# Engineering a nanobody against a 4-oxalocrotonate tautomerase-like protein

The target is the 4-oxalocrotonate tautomerase-like domain-containing protein of *Aureimonas endophytica*.

Target sequence: MPHVNVKLATGRSEEQKRELTRRIVEAVTSTVGCDEDAVSVAIQDVPMAEWNDAVYVPEIEPSLDGLYKKPGYGRPG

Starting nanobody, numbered sequentially along the chain: DVQLVESGGGLVQAGGSLGLSCAASGTLAKVLGVGWYRQAPGKQREMVATSDDLGGIDYADSAKGRFTISRDNAKNTVYLQMNSLKPEDTAVYYCNYAGLDSRRYMRNYWGQGTQVTVSS

Modelled complex:
């Protein structure tokens, strides 16, 4: 039962979010071999000025060594 | 380092208009987004409008249809046109530049703020 949670900087349109969702569902179903009905996708908008405090520090930084794809950016310590 | 200076604030009657500007100076490595935030006394600072480097623009619900963010890249300046002002818009308005420094660290730069007061 895959669940995908996407956090984005604000500014993407609803059409972009729907297209992103469709491509995510396709990637998950074709790769892990599940029905579309098993997949859920959430999208959270985060203002860019809040990114470090709302996303990077609480979620990315503690898991950094374990990420399958690391960011090409960081934050000052 | 980056310095931001807001201007254009002042006292205006309800229903009126104000234009804010924010001039950036200093070394900007890579600007990912710019925005306007506001803080009224006793309240948390809130997003008003943002513009990013991919053409995305977002407004708080309270600003939609009344406020417009724009940029002049030649002057390194971001603007907020505020129309149909209400007493609830009274706050200190801050501009924000968010971006990567030369070491690829995510930084926020803030101005000192400009007071907007809307009288009834």
């Amino acid at each position: 039962m895959p669940h995908v949670n996407v956090k984005l900087a604000t500014g993407r349109s609803e059409e972009q979010k729907r297209e992103l969702t469709r491509r995510i569902v396709e990637a998950v179903t074709s790769t892990v071999g599940c029905d579309e009905d098993a997949v859920s996708v959430a999208i959270q908008d985060v203002p860019m000025a809040e990114w470090n405090d709302a996303v990077y520090v609480p979620e990315i930084e503690p898991s950094l060594d374990g990420l399958y794809k690391k960011p090409g950016y960081g934050r000052p310590g | 380092d980056v310095q931001l200076v807001e201007s254009g604030g002042g006292l205006v009657q309800a229903g009126g208009s104000l234009g804010l500007s924010c001039a950036a100076s200093g070394t900007l490595a890579k600007v990912l987004g710019v925005g306007w935030y506001r803080q009224a006394p006793g309240k948390q600072r809130e997003m008003v409008a943002t513009s990013d480097d991919l053409g995305g623009i977002d407004y708080a619900d309270s600003a939609k249809g009344r406020f417009t963010i724009s940029r002049d890249n030649a002057k390194n300046t971001v603007y907020l046109q505020m129309n149909s002002l209400k007493p609830e818009d009274t706050a200190v308005y801050y501009c924000n530049y968010a971006g990567l420094d030369s070491r690829r660290y995510m930084r926020n730069y803030w101005g000192q703020g400009t007071q907007v007061t809307v009288s009834s």

All structures and binding changes described here are computed predictions, not measurements.

## Mutant 1: p.Leu32Phe, p.Asn96Tyr and p.Arg104Lys

In predicted binding, the variant carrying p.Leu32Phe, p.Asn96Tyr and p.Arg104Lys is essentially unchanged. In CDR1, Phe32 only grazes target Met48, where leucine sat snugly. In CDR3, Tyr96 gains packing and a hydrogen bond at target Ala49, while Lys104 loses arginine's hydrogen bond to the backbone of target Gly72. Binder Met106 gains contact with target Tyr73, and binder Tyr37 loses contact with target Ala49. These changes may cancel, and the starting design remains the running best.

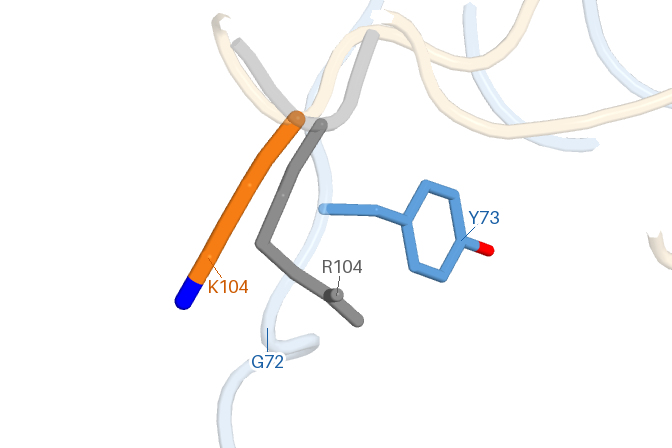
Binder p.Arg104Lys beside target Gly72 and Tyr73, with the old side chain gray, the new one orange and target residues blue. In every panel, a dashed line is a polar contact in that particular model; only those that persist from model to model count as bonds in the text.

## Mutant 2: p.Gly56Phe

Here p.Gly56Phe is examined, and predicted binding is diminished by it. Gly56 of CDR2 lies at the fringe of target Gly11 and Arg12. The mutant cannot be placed reliably, so its contacts are unknown. A ring may not fit here, or the loop may need glycine's flexibility.

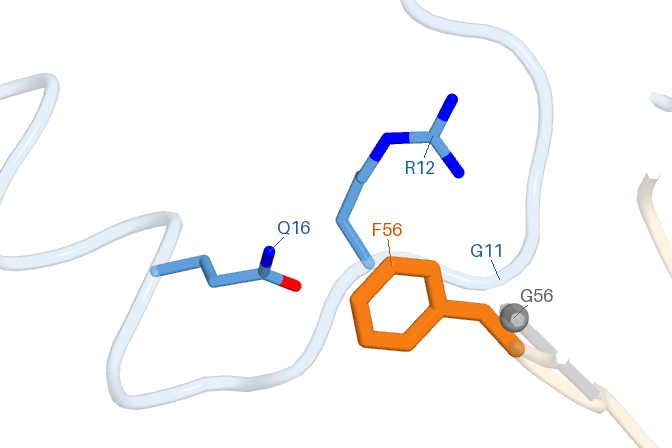
Binder p.Gly56Phe near target Gly11, Arg12 and Gln16.

## Mutant 3: p.Met106Phe

The interaction made by the p.Met106Phe variant is predicted to gain strength over the running best. Met106 of CDR3 rests against target Met48 and Asn52, whereas phenylalanine lies against target Met48, Trp51 and Tyr73. Its backbone keeps the hydrogen bonds to target Asn52 and Gly74, and binder Asn108 shifts its hydrogen bond from the backbone of target Ala49 to that of Met48. The flat ring probably fills this hydrophobic, aromatic site better than a flexible chain does. This mutant becomes the running best.

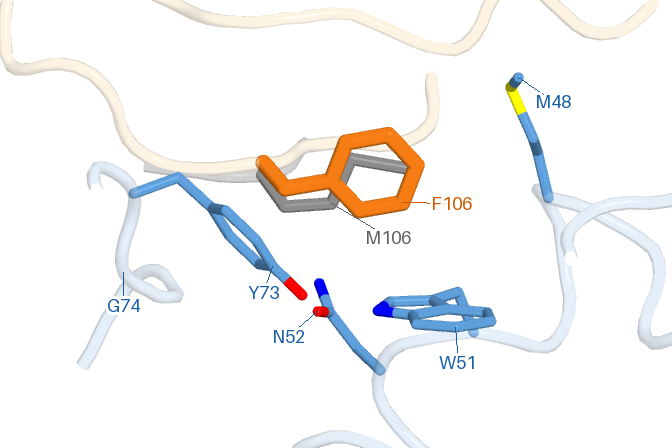
Binder p.Met106Phe among target Met48, Trp51, Asn52, Tyr73 and Gly74.

## Mutant 4: p.Leu100Pro

Binding-wise, the p.Leu100Pro variant is predicted to be severely impaired. Leu100 of CDR3 only brushes target Tyr73, and the mutant has no dependable modelled complex. So small a contact hardly explains the loss. Proline, which restricts the backbone and lacks an amide hydrogen, more likely distorts the loop.

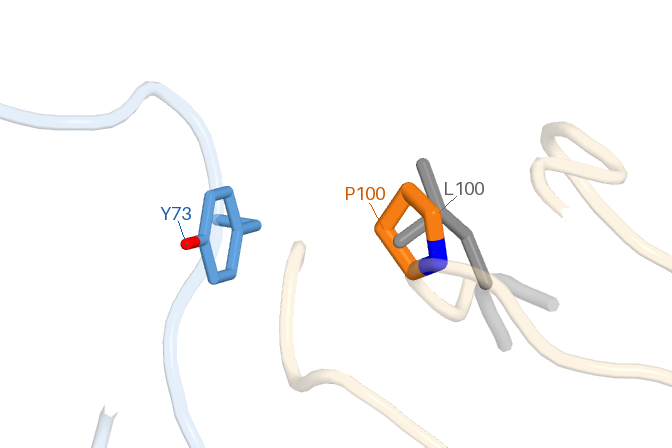
Binder p.Leu100Pro beside target Tyr73.

## Mutant 5: p.Arg107Gln

The next mutation is p.Arg107Gln, and predicted binding is largely unaffected by it. Both side chains lean on target Pro76 from CDR3, which suggests that this contact needs no positive charge. The running best keeps arginine.

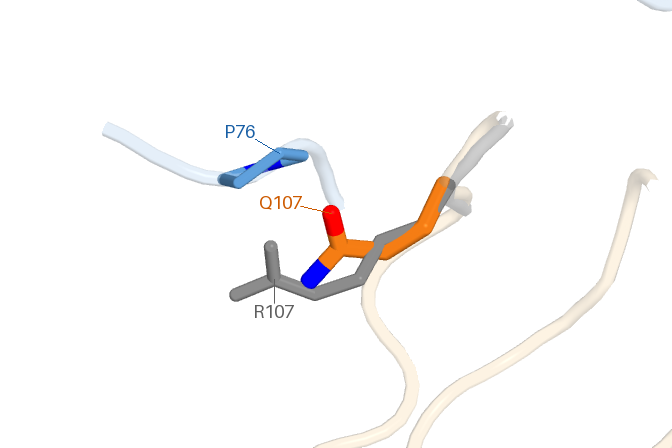
Binder p.Arg107Gln beside target Pro76.

## Mutant 6: p.Ala98Ser, p.Phe106Asp and p.Arg107Gln

With p.Ala98Ser, p.Phe106Asp and p.Arg107Gln, the modelled interaction loses much strength against the running best. Beforehand, binder Ala98 and Phe106 both contact target Met48; afterwards, no trustworthy arrangement emerges. Putting a carboxylate in the ring's nonpolar site is a plausible cause, although its effect cannot be separated from that of the polar serine.

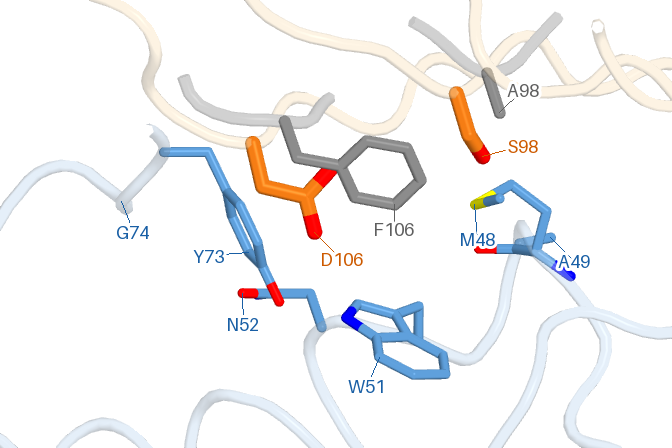
Binder p.Phe106Asp and p.Ala98Ser with target Met48, Ala49, Trp51 and Tyr73.

## Mutant 7: p.Leu32His, p.Gly56Ser and p.Ala98Thr

In predicted binding, the variant with p.Leu32His, p.Gly56Ser and p.Ala98Thr is greatly impaired. Binder His32 and Thr98 still meet target Met48, and Thr98, Ser56 and Leu100 add packing with target Ala49, Gly11 and Tyr73, respectively. However, binder Tyr37 leaves target Ala49, and the hydrogen bond from binder Asn108 returns from target Met48 to Ala49. Polar groups may be poor neighbours for the methionine, but no single mutation can be blamed.

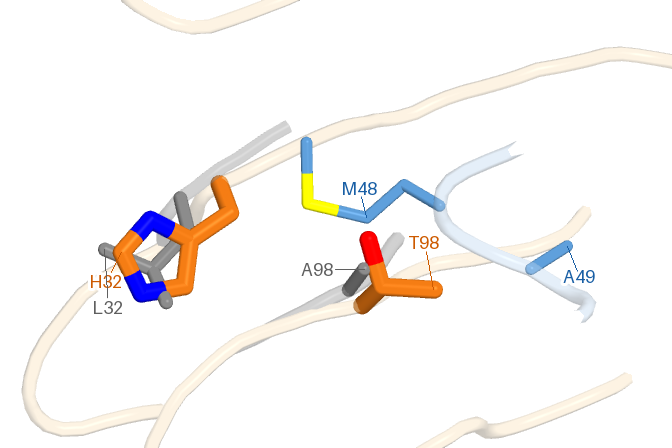
Binder p.Ala98Thr and p.Leu32His beside target Met48 and Ala49.

## Mutant 8: p.Leu32Phe

Here p.Leu32Phe is examined alone, and computed binding is diminished by it. Like leucine, the ring lies against target Met48, and binder Leu100 gains packing with target Tyr73. The contacts do not explain the decline; leucine's shape may simply fit better.

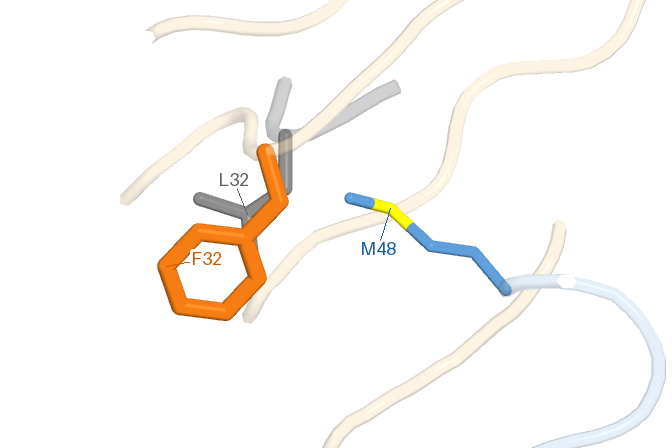
Binder p.Leu32Phe beside target Met48.

## Mutant 9: p.Leu100Met

The interaction made by the p.Leu100Met variant is expected to keep about the strength of the running best. Methionine settles against target Tyr73, which leucine only skims. Closer contact here is apparently not enough to help, and the mutation is not retained.

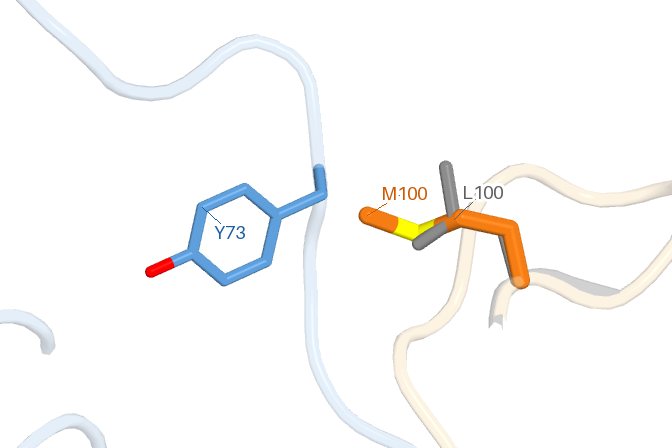
Binder p.Leu100Met beside target Tyr73.

## Mutant 10: p.Asp52Ser, p.Ile57Glu and p.Arg104Leu

Binding by the variant with p.Asp52Ser, p.Ile57Glu and p.Arg104Leu is predicted to be impaired. In CDR2, Ser52 forfeits aspartate's salt bridge to target Arg12, while position 57 stays in marginal contact with target Gly11. Binder Leu104 keeps the backbone hydrogen bond to target Gly74 but cannot make arginine's bond to target Gly72. Either lost polar contact could contribute.

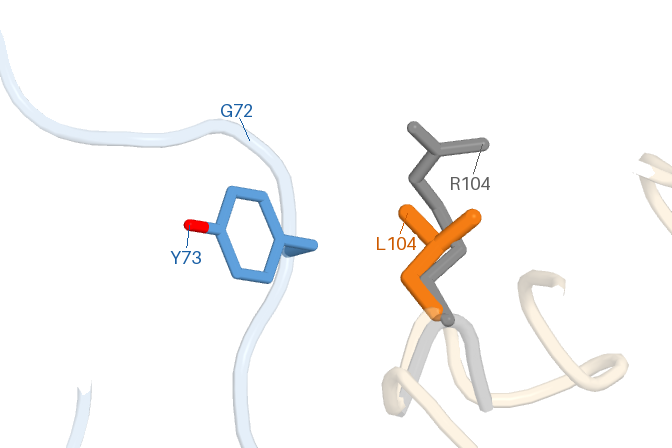
Binder p.Arg104Leu beside target Gly72 and Tyr73.

## Mutant 11: p.Asn108Tyr

Here the mutation is p.Asn108Tyr, and predicted binding is sharply diminished by it. Asn108 of CDR3 sits against target Ala49 and hydrogen-bonds to the backbone of target Met48. The mutant finds no convincing placement, perhaps because tyrosine is too large to sit so near the target's main chain.

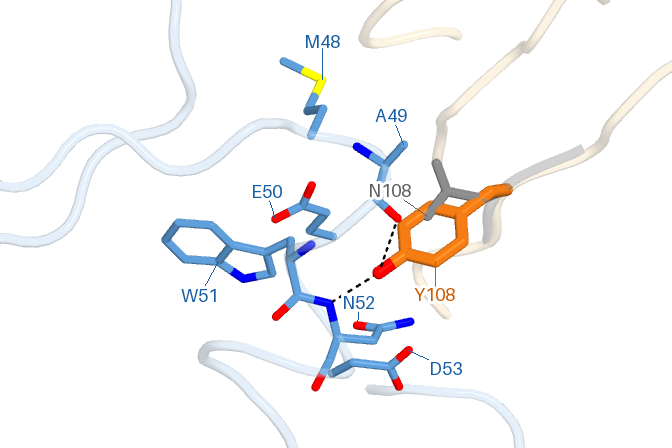
Binder p.Asn108Tyr with the target segment from Met48 to Asp53.

## Mutant 12: p.Leu100Val, p.Phe106Glu and p.Arg107Ile

With p.Leu100Val, p.Phe106Glu and p.Arg107Ile, the predicted interaction is far weaker than that of the running best. The original CDR3 residues contact target Met48, Trp51, Tyr73 and Pro76, but the new complex is too uncertain to interpret. As in mutant 6, an acid replaces binder Phe106, which suggests that this site disfavors negative charge, though neither mutant isolates the effect.

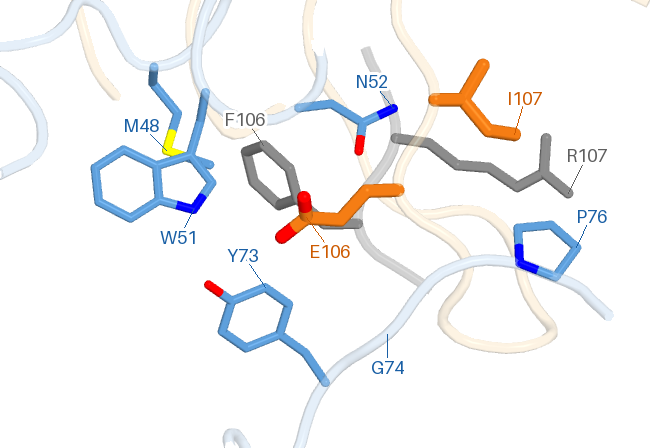
Binder p.Phe106Glu and p.Arg107Ile with target Met48, Trp51, Tyr73 and Pro76.

## Mutant 13: p.Tyr105Glu

Binding-wise, the p.Tyr105Glu variant is predicted to be about unchanged. Glutamate loses tyrosine's contact with target Gly74 but preserves those with target Arg75 and Pro76. This CDR3 position tolerates an acid, possibly because the target arginine is close. The running best keeps tyrosine.

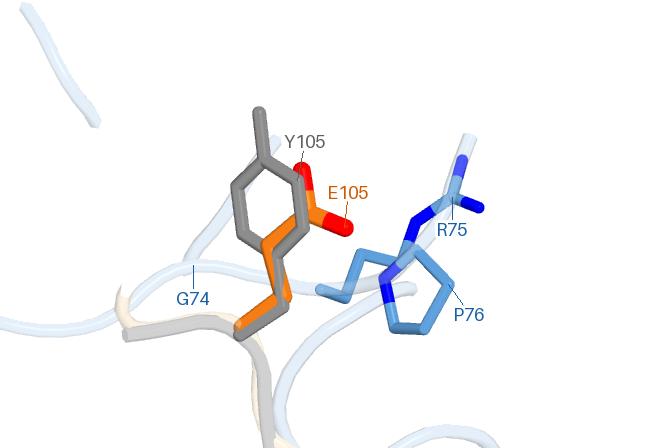
Binder p.Tyr105Glu beside target Gly74, Arg75 and Pro76.

## Mutant 14: p.Asn108Val

Here p.Asn108Val is examined, and predicted binding is enhanced by it. Valine gives up the hydrogen bond to target Met48 but stays against target Ala49, while binder framework residue Tyr37 gains packing and a hydrogen bond with target Glu50. A compact nonpolar group probably suits the alanine's methyl without the crowding that tyrosine may cause. The mutation joins p.Met106Phe in the running best.

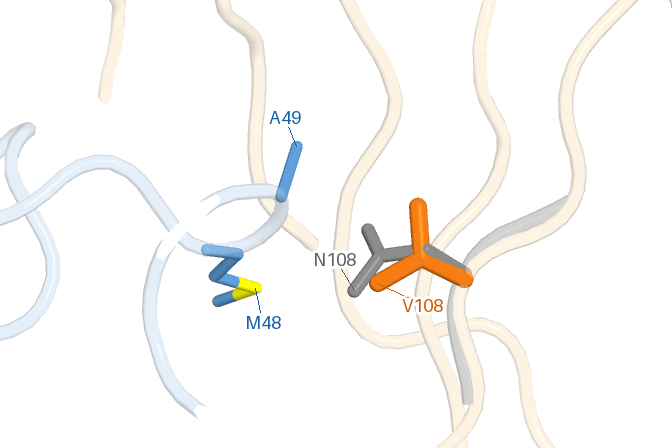
Binder p.Asn108Val beside target Met48 and Ala49.

## Mutant 15: p.Asp58Gly, p.Leu100Ile and p.Arg107Gln

With p.Asp58Gly, p.Leu100Ile and p.Arg107Gln, the modelled interaction gains strength over the running best. In CDR2, Gly58 loses aspartate's hydrogen bond and most of its contact with target Thr10. In CDR3, Ile100 fits more closely against target Tyr73, Gln107 stays on target Pro76, and Phe106 adds packing with target Asn52. Glutamine alone was neutral earlier, so the other two mutations are likelier sources of the gain, but neither is isolated. All three are carried forward.

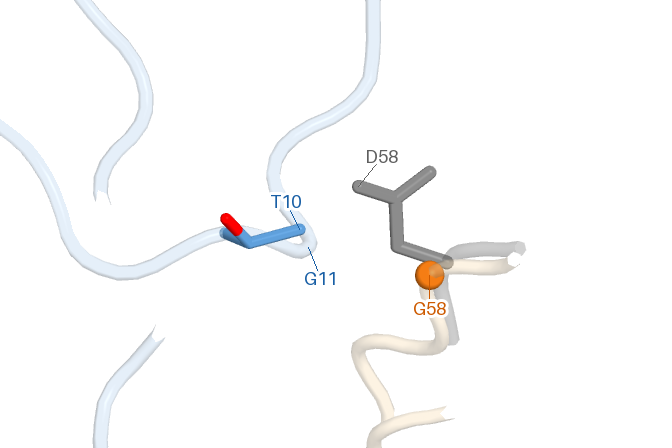
Binder p.Asp58Gly beside target Thr10 and Gly11.

## Mutant 16: p.Leu54Trp

In predicted binding, the p.Leu54Trp variant is effectively unchanged. Leu54 of CDR2 makes only glancing contact with target Arg12, whereas the larger tryptophan reaches target Met48. The added nonpolar contact brings no evident benefit, and leucine stays.

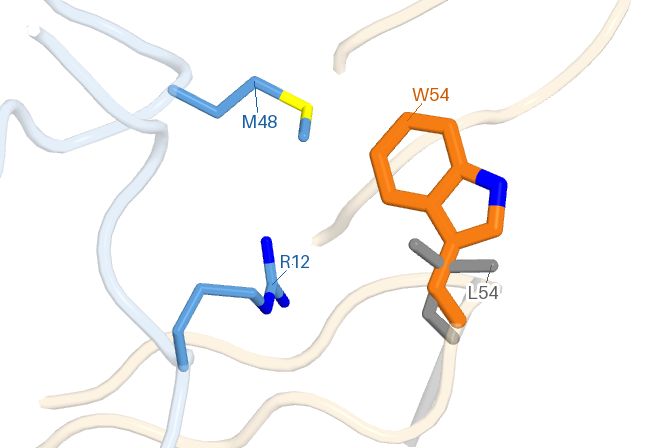
Binder p.Leu54Trp with target Arg12 and Met48.

## Mutant 17: p.Leu32Phe, p.Gly33Trp and p.Ala98Val

Here p.Leu32Phe, p.Gly33Trp and p.Ala98Val are examined together, and predicted binding is greatly diminished by them. Binder Leu32 and Ala98 lie against target Met48, with Gly33 of CDR1 just within reach. All three residues grow, and the mutant's position on the target becomes uncertain. Overcrowding around the methionine is a reasonable inference, and the running best stands.

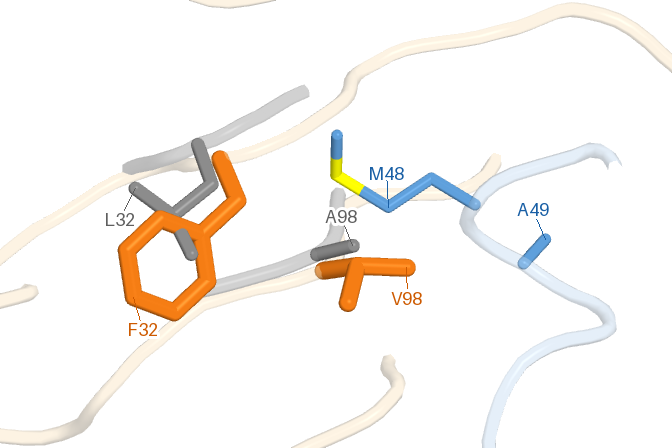
Binder p.Leu32Phe and p.Ala98Val near target Met48 and Ala49, with the mutant laid onto the earlier design's pose.

## The final design

The overall best is mutant 15, which carries p.Asp58Gly, p.Leu100Ile, p.Met106Phe, p.Arg107Gln and p.Asn108Val. Its predicted binding is far better than that of the starting nanobody, and its interface is modelled with moderate confidence.

Final sequence: DVQLVESGGGLVQAGGSLGLSCAASGTLAKVLGVGWYRQAPGKQREMVATSDDLGGIGYADSAKGRFTISRDNAKNTVYLQMNSLKPEDTAVYYCNYAGIDSRRYFQVYWGQGTQVTVSS

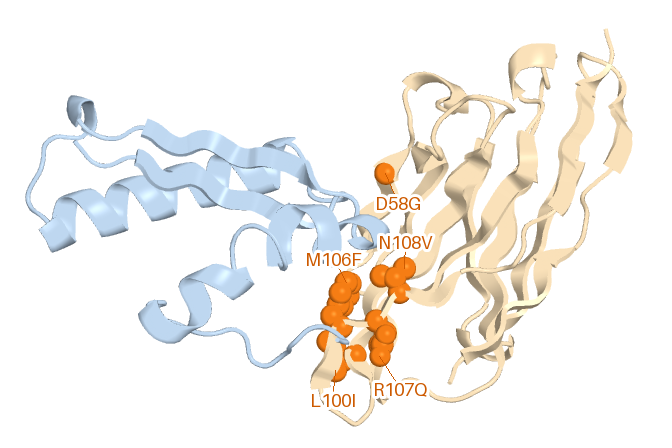
The final complex, with the target pale blue, the binder pale orange and side chains that differ from the start as orange spheres.

## What this target wants from a binder

The predictions favor a closely fitted nonpolar surface around target Met48 and Ala49. The clearest preferences are phenylalanine at binder position 106, which also reaches target Trp51 and Tyr73, and a compact valine at 108. Binder Leu32, Ala98 and Trp110 complete this surface, and an aliphatic residue such as Ile100 meets target Tyr73.

The favored design also holds several polar contacts. Binder Asp52 pairs with target Arg12, binder Tyr37 hydrogen-bonds to target Glu50, and the CDR3 backbone bonds to target Gly74 and Asn52. Binder positions 54, 105 and 107 appear more permissive, accepting tryptophan, glutamate and glutamine, respectively.

The predictions disfavor proline at binder position 100, phenylalanine at 32 or 56, and tyrosine at 108. With less certainty, because the mutations come in combination, they also argue against an acid at 106, removing Asp52 together with Arg104, and placing bulkier or more polar residues at 32 and 98, or tryptophan at 33, beside target Met48.